The target is a universal stress protein from the Rhizobium/Agrobacterium group.

Target sequence: MYRTIICGIGMGPRQTASRLLRRAVALMDEGGSIVVMHVIENIPRRHLTELPEEFETTAIVDAERKLASLCKELGIPAMIEVRIGVAASLLVSVAREKSADLILVSSHVTDITDYVFSSIVDKVVRHAGCSVLIDRRPDHPWEGSASPAEDAAVF

Starting binder sequence: SEKAKRVIDDIIKEIRELLKEEFGDKDAEEILKKILEEVKDPDSDPNYIEFKFEVDGEKFVIPGKSNPNDKFIDEIKILAWILRILFNLL

The predicted pose of the binder on its target:
């Protein structure tokens, strides 16, 4: 069981984020804490000089609001950290800052690339000072699970 | 702000040109209209919401992907997300 878990969450499907957060709750010690972390990456370079000064702050607040709404909907109390930068470096540094004992990340799983690690996951595993759990789930549930249509429901 | 409005116009033009290249002039304007409707909705999120449309009897979804290496879909999603944030500044 873990005392402080960093959940690295993208702004993709809510079902993926919900699955990862429920895994974190299942792995957490009684009285432990969850930090939901999202890293905003890769604003296209061709637009960087044109964006208003308030853009980055607005993007952070928008992501924080959406993650807070998700945590509230799931009934999962968590701290929320939204940062702009390089995802792997920031995940490792925030885990150190928070004295985390687990970093929990999702790996993309498709029909073609079920076992391919992203460069982010590779760098987190190599550089983390704590345990890393890579949550891997196929696009279709295992036998005994709900139908593909119920895969959209995170429960 | 005046800068946010100018950048919004530039991003819309870029989306329009990408759509024209992919789907042709007529279909591009219809698709652009649907993207803008979703982006302006404060309760929508372009990364979670599908923009469903049909071209020549074949159905397409943005931002949902049919191909993980489809740079067109990725670029449209990023631009739509930027527009969403810019509309929050207005």
């Amino acid at each position: 069981m873990y005392r402080t878990i960093i959940c690295g969450i993208g702004m993709g499907p809510r079902q993926t984020a919900s699955r990862l957060l429920r895994r974190a709750v299942a792995l957490m010690d009684e009285g432990g804490s969850i930090v939901v972390m999202h890293v905003i990456e890769n604003i296209p370079r061709r637009h960087l000089t044109e964006l208003p000064e308030e853009f980055e702050t607005t993007a952070i607040v928008d992501a924080e609001r959406k993650l807070a709404s998700l945590c509230k909907e799931l009934g999962i109390p968590a701290m929320i950290e939204v940062r702009i930068g390089v995802a792997a470096s920031l995940l490792v540094s925030v885990a150190r800052e928070k004295s985390a004992d687990l970093i929990l990340v999702s790996s993309h799983v498709t029909d073609i690339t079920d076992y391919v690690f992203s460069s982010i996951v590779d760098k987190v595993v190599r550089h983390a000072g704590c345990s890393v759990l890579i949550d891997r789930r196929p696009d279709h549930p295992w036998e005994g699970s709900a139908s593909p249509a119920e895969d959209a429901a995170v429960f | 702000s005046e800068k946010a409005k100018r950048v919004i116009d530039d991003i819309i033009k870029e989306i329009r040109e990408l759509l024209k290249e992919e789907f042709g002039d007529k279909d591009a304007e219809e698709i652009l209209k649907k993207i803008l409707e979703e982006v302006k909705d404060p309760d929508s999120d372009p990364n979670y919401i599908e923009f469903k449309f049909e071209v020549d009897g074949e159905k397409f979804v943005i931002p949902g992907k049919s191909n993980p290496n489809d740079k067109f879909i990725d670029e449209i999603k990023i631009l739509a997300w930027i527009l969403r944030i810019l509309f929050n500044l207005l």

Every structure and binding effect described here is predicted by computation; none has been measured.

## Round 1

The model's output for Asp45Val/Glu75Gln/Ile78Val/Ile85Thr is severely impaired binding relative to the starting design, the initial running best. No reliable pose emerges. The mutations remove the binder's salt bridges from loop residue Asp45 to target Lys66 and from Glu75 to target Arg46. They also shrink two side chains on the binder's third helix: Ile78, which rests on target Pro44, and Ile85, which covers target Phe55, Thr58, Ala59 and Asp62. Any of these changes could contribute.

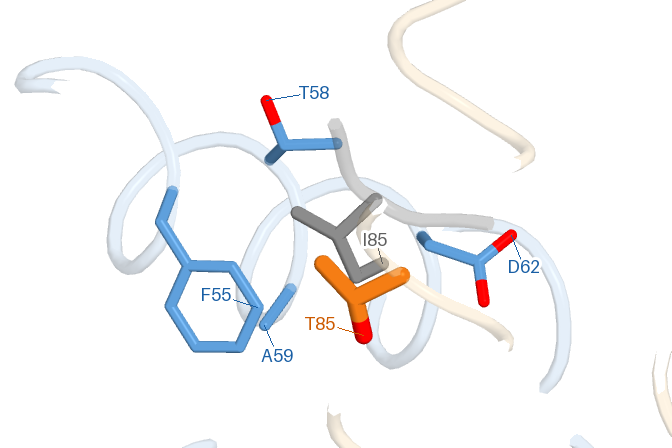
Ile85Thr beside target Phe55, Thr58, Ala59 and Asp62, with the old side chain gray, the new one orange and target residues blue. Dashes in these pictures mark polar contacts in a single prediction; the discussion ignores those that don't recur across predictions.

## Round 2

Predicted binding for Lys3Val/Asp10Lys/Trp81Ile/Ile85Arg seems far weaker than for the running best, with no trustworthy pose. On the binder's first helix, Lys3 normally touches the target's Glu50–Pro52 stretch, while Asp10 has no lasting partner. Binder Trp81 and Ile85 both lean on target Phe55 and Ala59, so shrinking one and charging the other plausibly disrupts a shared hydrophobic patch.

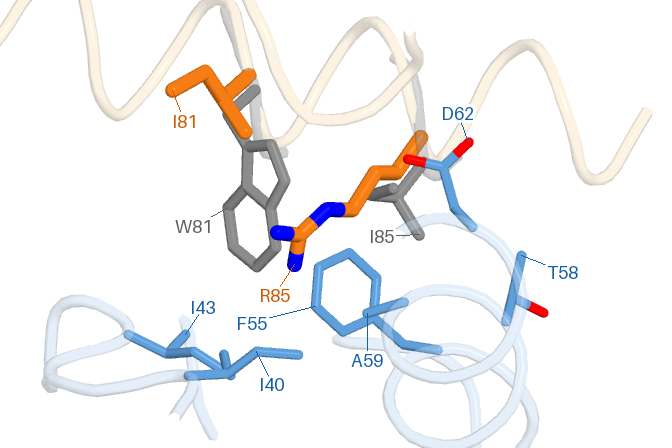
Ile85Arg and Trp81Ile overlaid on the earlier pose, near target Ile40, Phe55, Ala59 and Asp62.

## Round 3

Val7Phe/Asp10Glu/Glu75Gln/Trp81Arg is computed to be strongly unfavorable, and the complex cannot be placed with confidence. Binder positions 7 and 10 start with little or no target contact. The likelier costs are the lost charge opposite target Arg46 and an arginine where tryptophan meets the nonpolar target residues Ile40, Phe55 and Ala59.

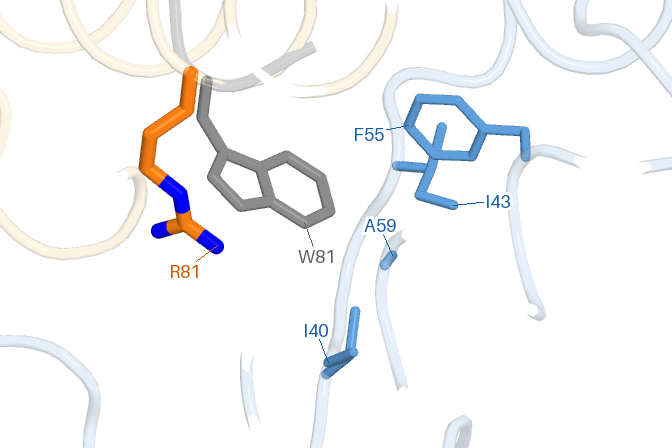
Trp81Arg overlaid on the earlier pose, among target Ile40, Ile43, Phe55 and Ala59.

## Round 4

With Ile11Phe/Tyr48Phe/Glu75Asp/Trp81Phe included, the binder is expected to track the running best closely. In a shifted pose, binder Phe11 covers target His47, Glu50 and Leu51, whereas isoleucine only grazes His47. Binder Phe81 keeps target Ile40 and Phe55 and trades Ala59 for Ile43. However, the shorter Asp75 loses the salt bridge to target Arg46, and Phe48 gives up target Pro13 and Arg14. Gains and losses may cancel.

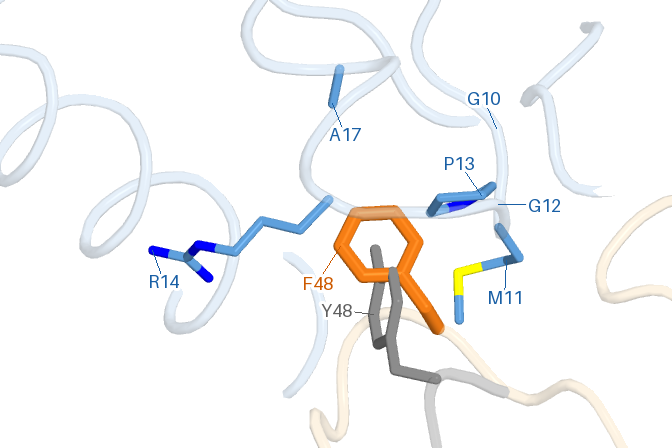
Tyr48Phe beside target Met11, Gly12, Pro13 and Arg14.

## Round 5

The model's output for Ile49Asp/Arg84Tyr is essentially unaltered binding. Binder Tyr84, on the third helix, replaces a positive charge near target Arg65 and Lys66 with a hydrogen bond to Lys66, while the loop's new Asp49 just brushes target Gly12. The pose moves, though, and binder Ile85 loses target Thr58 and Asp62, perhaps offsetting the relief from repulsion.

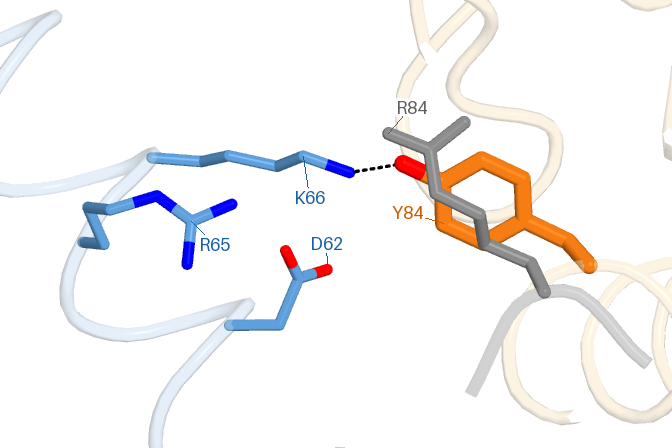
Arg84Tyr with target Asp62, Arg65 and Lys66.

## Round 6

Binding for Lys3Leu/Glu75Met/Ile85Phe/Leu86Phe appears much weaker in the prediction than for the running best. No dependable pose is found. Leucine and methionine cannot reproduce the side-chain polar bonds of binder Lys3 and Glu75. Two new rings also replace Ile85 and Leu86, both already against target Phe55, and may crowd it.

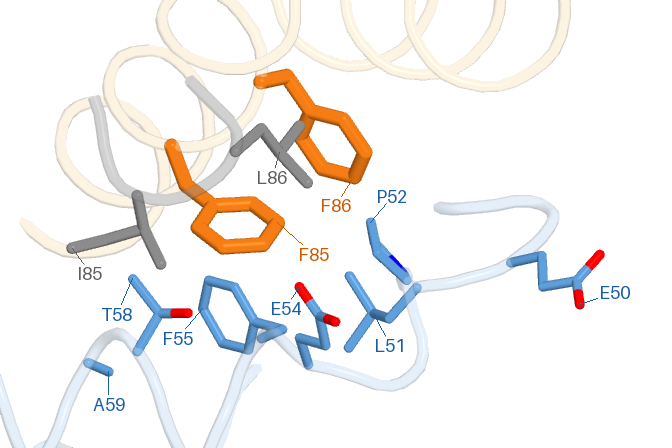
Ile85Phe and Leu86Phe near target Pro52, Phe55, Thr58 and Ala59.

## Round 7

Val7Ala/Pro46Ile/Ile49Asp/Leu89Met is predicted to be favorable and becomes the running best, carrying all four mutations forward. At the end of the third helix, binder Met89 keeps leucine's contacts with target Pro52, Glu54 and Thr58 and adds Phe55, a reach that suits its long, flexible side chain. The pose adjusts so that binder Lys3 and Leu86 also pack against target Leu51. Binder Ala7 remains marginal, and Ile46 and Asp49 have no consistent contact. Met89 offers the most visible explanation, but it is not tested alone.

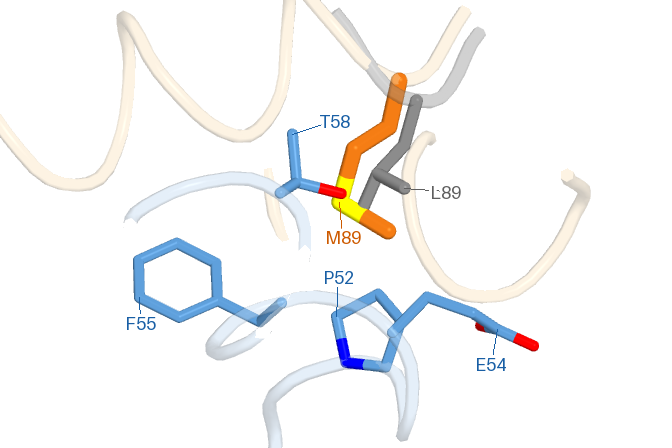
Leu89Met with target Pro52, Glu54, Phe55 and Thr58.

## Round 8

Carrying Ile11Phe/Tyr48Phe, the binder should stay level with the running best, according to the model. Binder Phe11 again gains packing, here on target His47 and Leu51, while position 48 only skims the target loop around Gly12 with either ring. The contacts do not explain why the extra packing brings no gain.

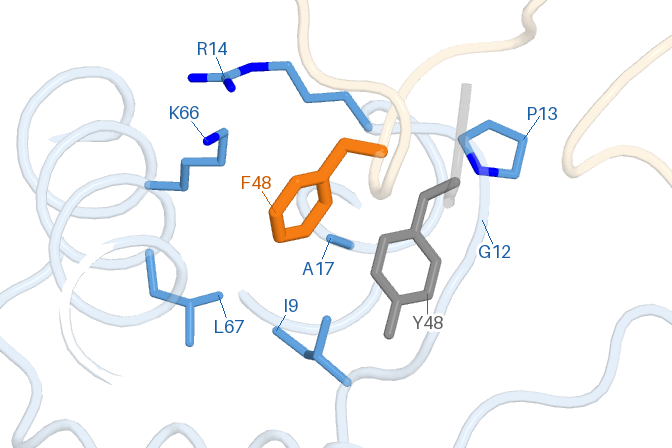
Tyr48Phe near target Gly12, Pro13 and Arg14, with the old binder overlaid on the new pose.

## Round 9

For Ala4Val/Pro68Lys, the model returns about the same binding as for the running best. Binder Val4, on the first helix, firms up a glancing contact with target Pro52, but neighboring Lys3 loses its packing on target Leu51, possibly an even trade. Binder loop position 68 has no steady contact before or after.

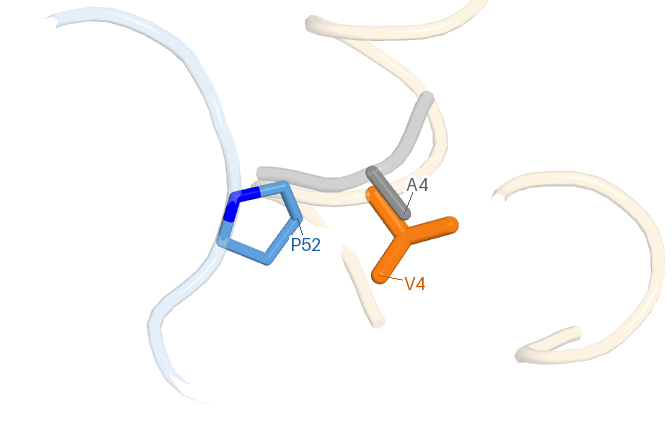
Ala4Val beside target Pro52.

## Round 10

The modelled binding strength of Ala4Ile/Ile85Lys is lower than that of the running best. Binder Ile4 meets target Pro52, as valine does. In a shifted pose, binder Lys85 keeps target Phe55 and forms a salt bridge with Asp62, but gives up packing on Thr58 and Ala59 and approaches the like-charged Lys66. The salt bridge seems a poor substitute for isoleucine's nonpolar fit.

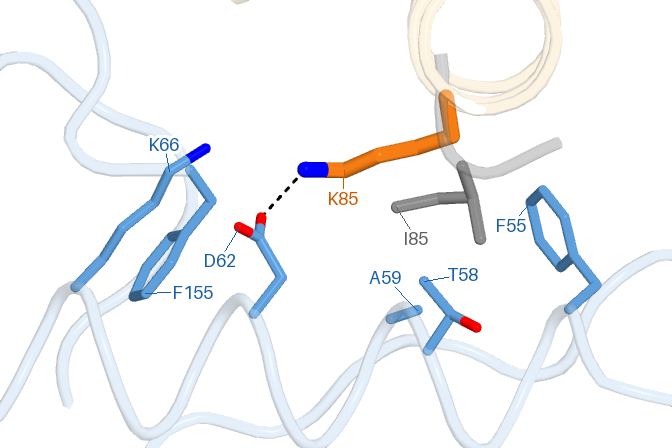
Ile85Lys among target Phe55, Thr58, Ala59, Asp62 and Lys66.

## Round 11

Lys3Trp/Ala7Glu/Glu14Ala/Tyr48Asn has no appreciable computed effect, although the pose changes. Binder Trp3 spreads over target Leu48, Glu50, Pro52 and Phe55, Glu7 hydrogen-bonds to target Thr49, and Asn48 stays peripheral. In exchange, Ala14 forfeits a salt bridge to target Arg46, and binder Leu86 and Met89 leave target Pro52. Contacts appear to be redistributed without net benefit.

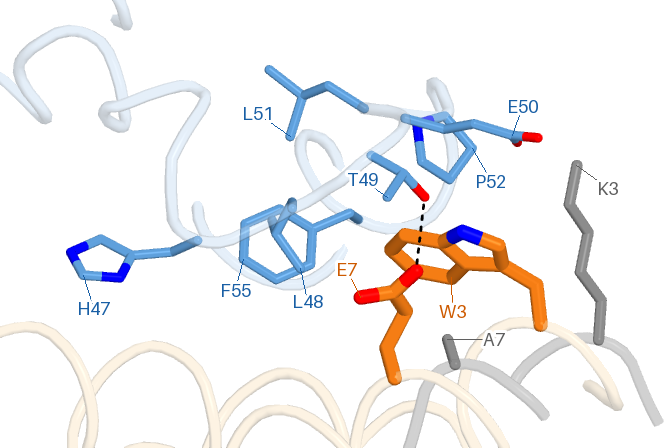
Lys3Trp and Ala7Glu with target Leu48, Thr49, Glu50, Pro52 and Phe55.

## Round 12

With Arg84Tyr/Asn88Gln in place, the binder is predicted to outbind the running best, and both mutations are kept. Binder Tyr84 removes the like-charge pairing with target Lys66, hydrogen-bonds to both Lys66 and Asp62, and packs against Asp62. A neutral hydroxyl suits this mixed-charge site because it can both donate and accept hydrogen bonds. One helical turn along, binder Gln88 preserves asparagine's bond to target Asp62. Since Tyr84 brings no gain in round 5, any benefit may depend on Gln88 or the mutations from round 7.

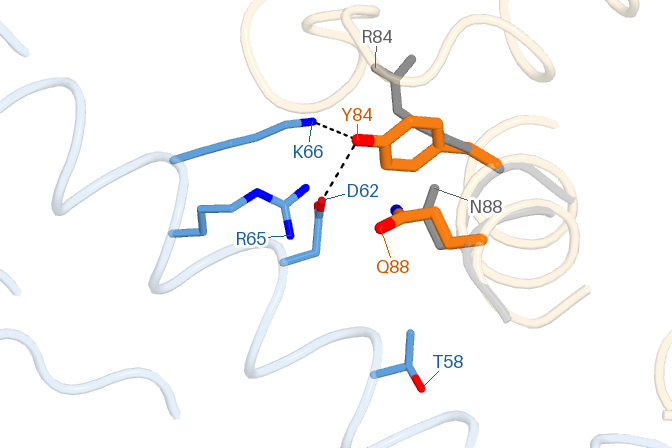
Arg84Tyr and Asn88Gln with target Thr58, Asp62, Arg65 and Lys66.

## Round 13

The model's output for Ala4Phe/Glu14Leu/Asn47Tyr/Ile82His is impaired binding. In the shifted pose, binder Phe4 reaches target Pro52, and the loop's Tyr47 adds packing on target Asp62, Ala63 and Lys66. Yet Leu14 drops the salt bridge to target Arg46, His82 trades target His47 for Ile43, and binder Lys3 loses target Leu51. A more polar residue beside target Phe55 may be costly, though His82 is not isolated.

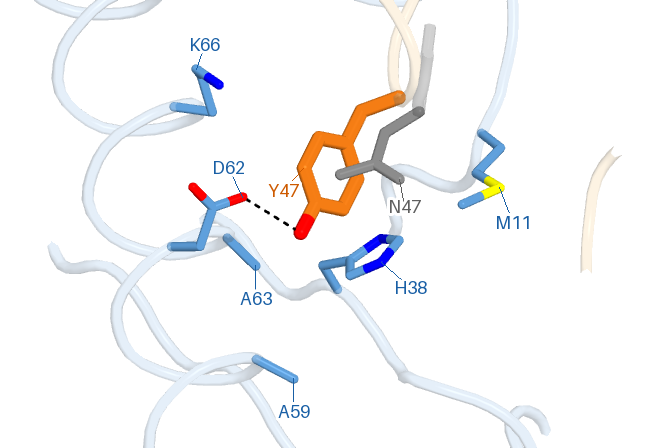
Asn47Tyr near target Met11, Asp62, Ala63 and Lys66.

## Round 14

Predicted binding for Phe51Leu/Pro68Lys looks level with the running best. Neither binder position, one in a strand and one in a loop, holds a target contact before or after. Binder Lys3 loses its hydrogen bond to the target Leu51 backbone, and Asn47 leaves target Met11, without evident cost.

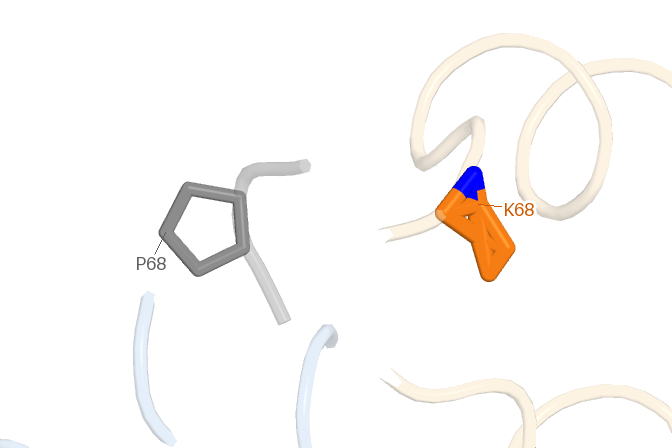
Pro68Lys, with the old binder overlaid on the new pose and no target residue close enough to draw.

## Round 15

Asp9Glu/Asn47Asp/Tyr48Phe/Trp81Phe comes out neutral in the prediction. Binder Glu9 stays off the interface, Asp47 moves from target Met11 and Asp62 to Gly12 and Pro13, and Phe48 loses target Lys66. Binder Phe81 keeps target Ile40 and Ile43 but releases Phe55 and Ala59, while Ile82 picks up target Ile43 as the pose shifts. As in round 4, a smaller aromatic ring seems sufficient at position 81.

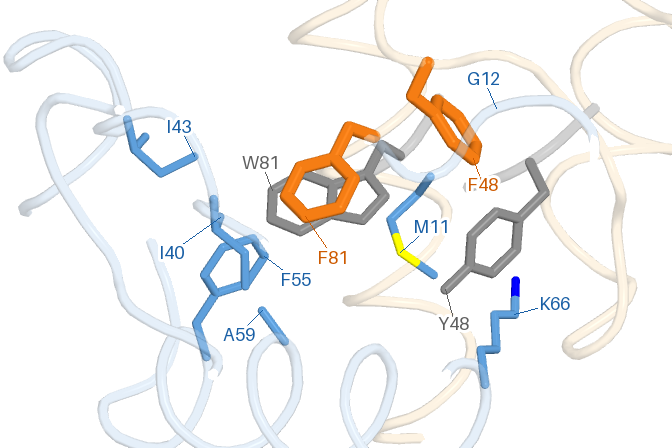
Trp81Phe and Tyr48Phe with target Gly12, Ile40, Ile43, Phe55 and Lys66.

## Round 16

With Leu79Asn/Ile85Tyr present, the binder is expected to fall far short of the running best. Binder Asn79 exchanges packing on target His47 for a hydrogen bond. Tyr85 bonds to target Asp62 but loses Thr58, and as the pose moves, binder Tyr84 loses its hold on Asp62. The bulky ring may displace its neighbor, and the new polar bonds apparently do not repay the lost packing.

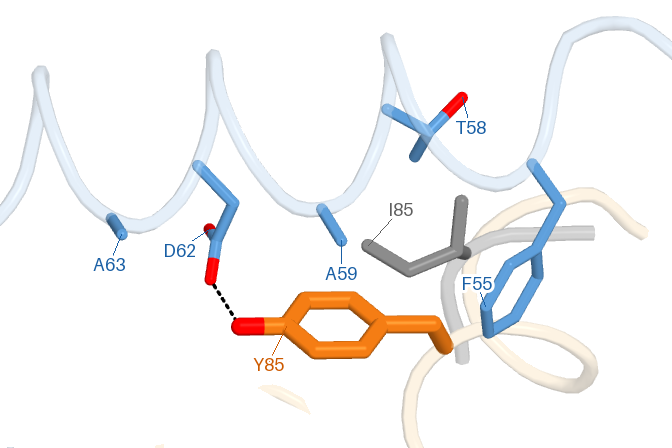
Ile85Tyr with target Phe55, Thr58, Ala59, Asp62 and Ala63.

## Round 17

For Ile11Phe/Trp81Tyr, the model gives improved binding, and the pair joins the running best. Binder Phe11 extends from target His47 to Glu50 and Leu51. Tyr81 keeps only target Ile43, giving up Ile40, Phe55 and Ala59, while binder Tyr48 gains a backbone hydrogen bond to target Gly12 and packing on His38. The smaller ring may let that loop settle. Phe11 appears in two earlier neutral variants, so the gain cannot be assigned to it alone.

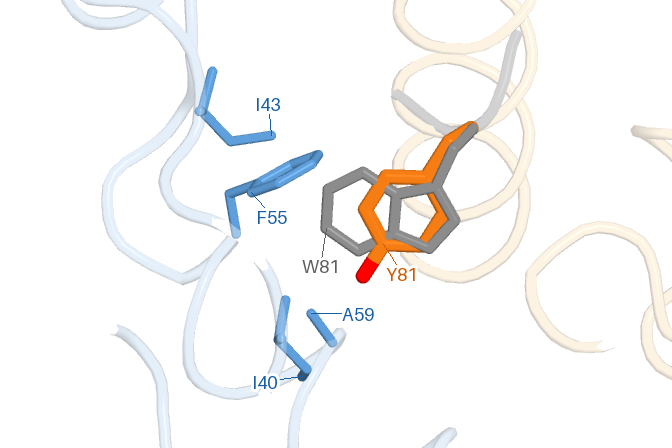
Trp81Tyr with target Ile40, Ile43, Phe55 and Ala59.

## Round 18

Computed binding for Phe11Ile/Glu75Asp/Ile82Tyr/Met89Tyr is weaker than for the running best. Binder Ile11 abandons target His47, Glu50 and Leu51 for Ile43, and Asp75 loses its bonds to target Arg46 and His47. Tyr82 hydrogen-bonds to the target backbone at Glu41 and Ile43 but leaves His47. Tyr89 bonds to target Asp62 but leaves Pro52, Glu54 and Phe55. The shifted pose seems to sacrifice more than the hydroxyls recover.

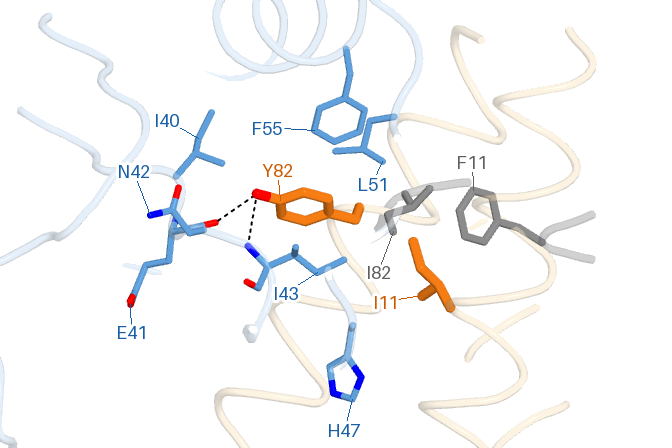
Ile82Tyr and Phe11Ile near target Glu41, Ile43, His47, Leu51 and Phe55.

## The final design and the target's preferences

The overall best is the round 17 design, which has a confidently modelled interface and is predicted to bind far better than the start. It carries Val7Ala/Ile11Phe/Pro46Ile/Ile49Asp/Trp81Tyr/Arg84Tyr/Asn88Gln/Leu89Met.

Final binder sequence: SEKAKRAIDDFIKEIRELLKEEFGDKDAEEILKKILEEVKDPDSDINYDEFKFEVDGEKFVIPGKSNPNDKFIDEIKILAYILYILFQML

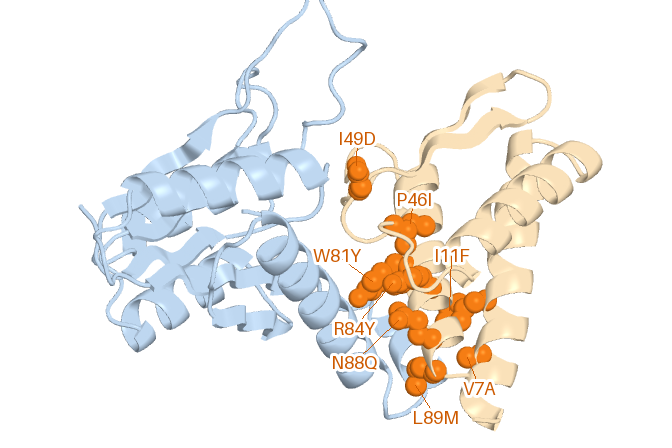
The final complex, with the target pale blue, the binder pale orange and side chains that differ from the start as orange spheres.

Mutations are always tested in groups, so preferences at single positions are inferences. The predictions favor an aliphatic face on the binder's third helix: Ile82, Ile85, Leu86 and Met89 around target Phe55, with Ile78 on target Pro44 and Leu79 on target His47. Isoleucine at 85 has the strongest support, since every variant with threonine, arginine, lysine, phenylalanine or tyrosine there fares worse. Binder position 81 accommodates tryptophan, phenylalanine or tyrosine, while isoleucine and arginine appear only in variants that lose the pose.

Around this core, the predictions favor neutral hydrogen-bonding side chains, binder Tyr84 and Gln88, at the target's Asp62–Lys66 patch. They also favor Phe11 over target His47 and Leu51, in combination with Tyr81. Binder Glu75 is worth keeping opposite target Arg46, although one neutral variant carries aspartate. Binder positions 3 and 48 tolerate some substitution.

The modelled results argue against positive charge near target Lys66, rings at binder positions 82 and 85, and giving up nonpolar packing around target Phe55 and His47 for an extra hydrogen bond or salt bridge.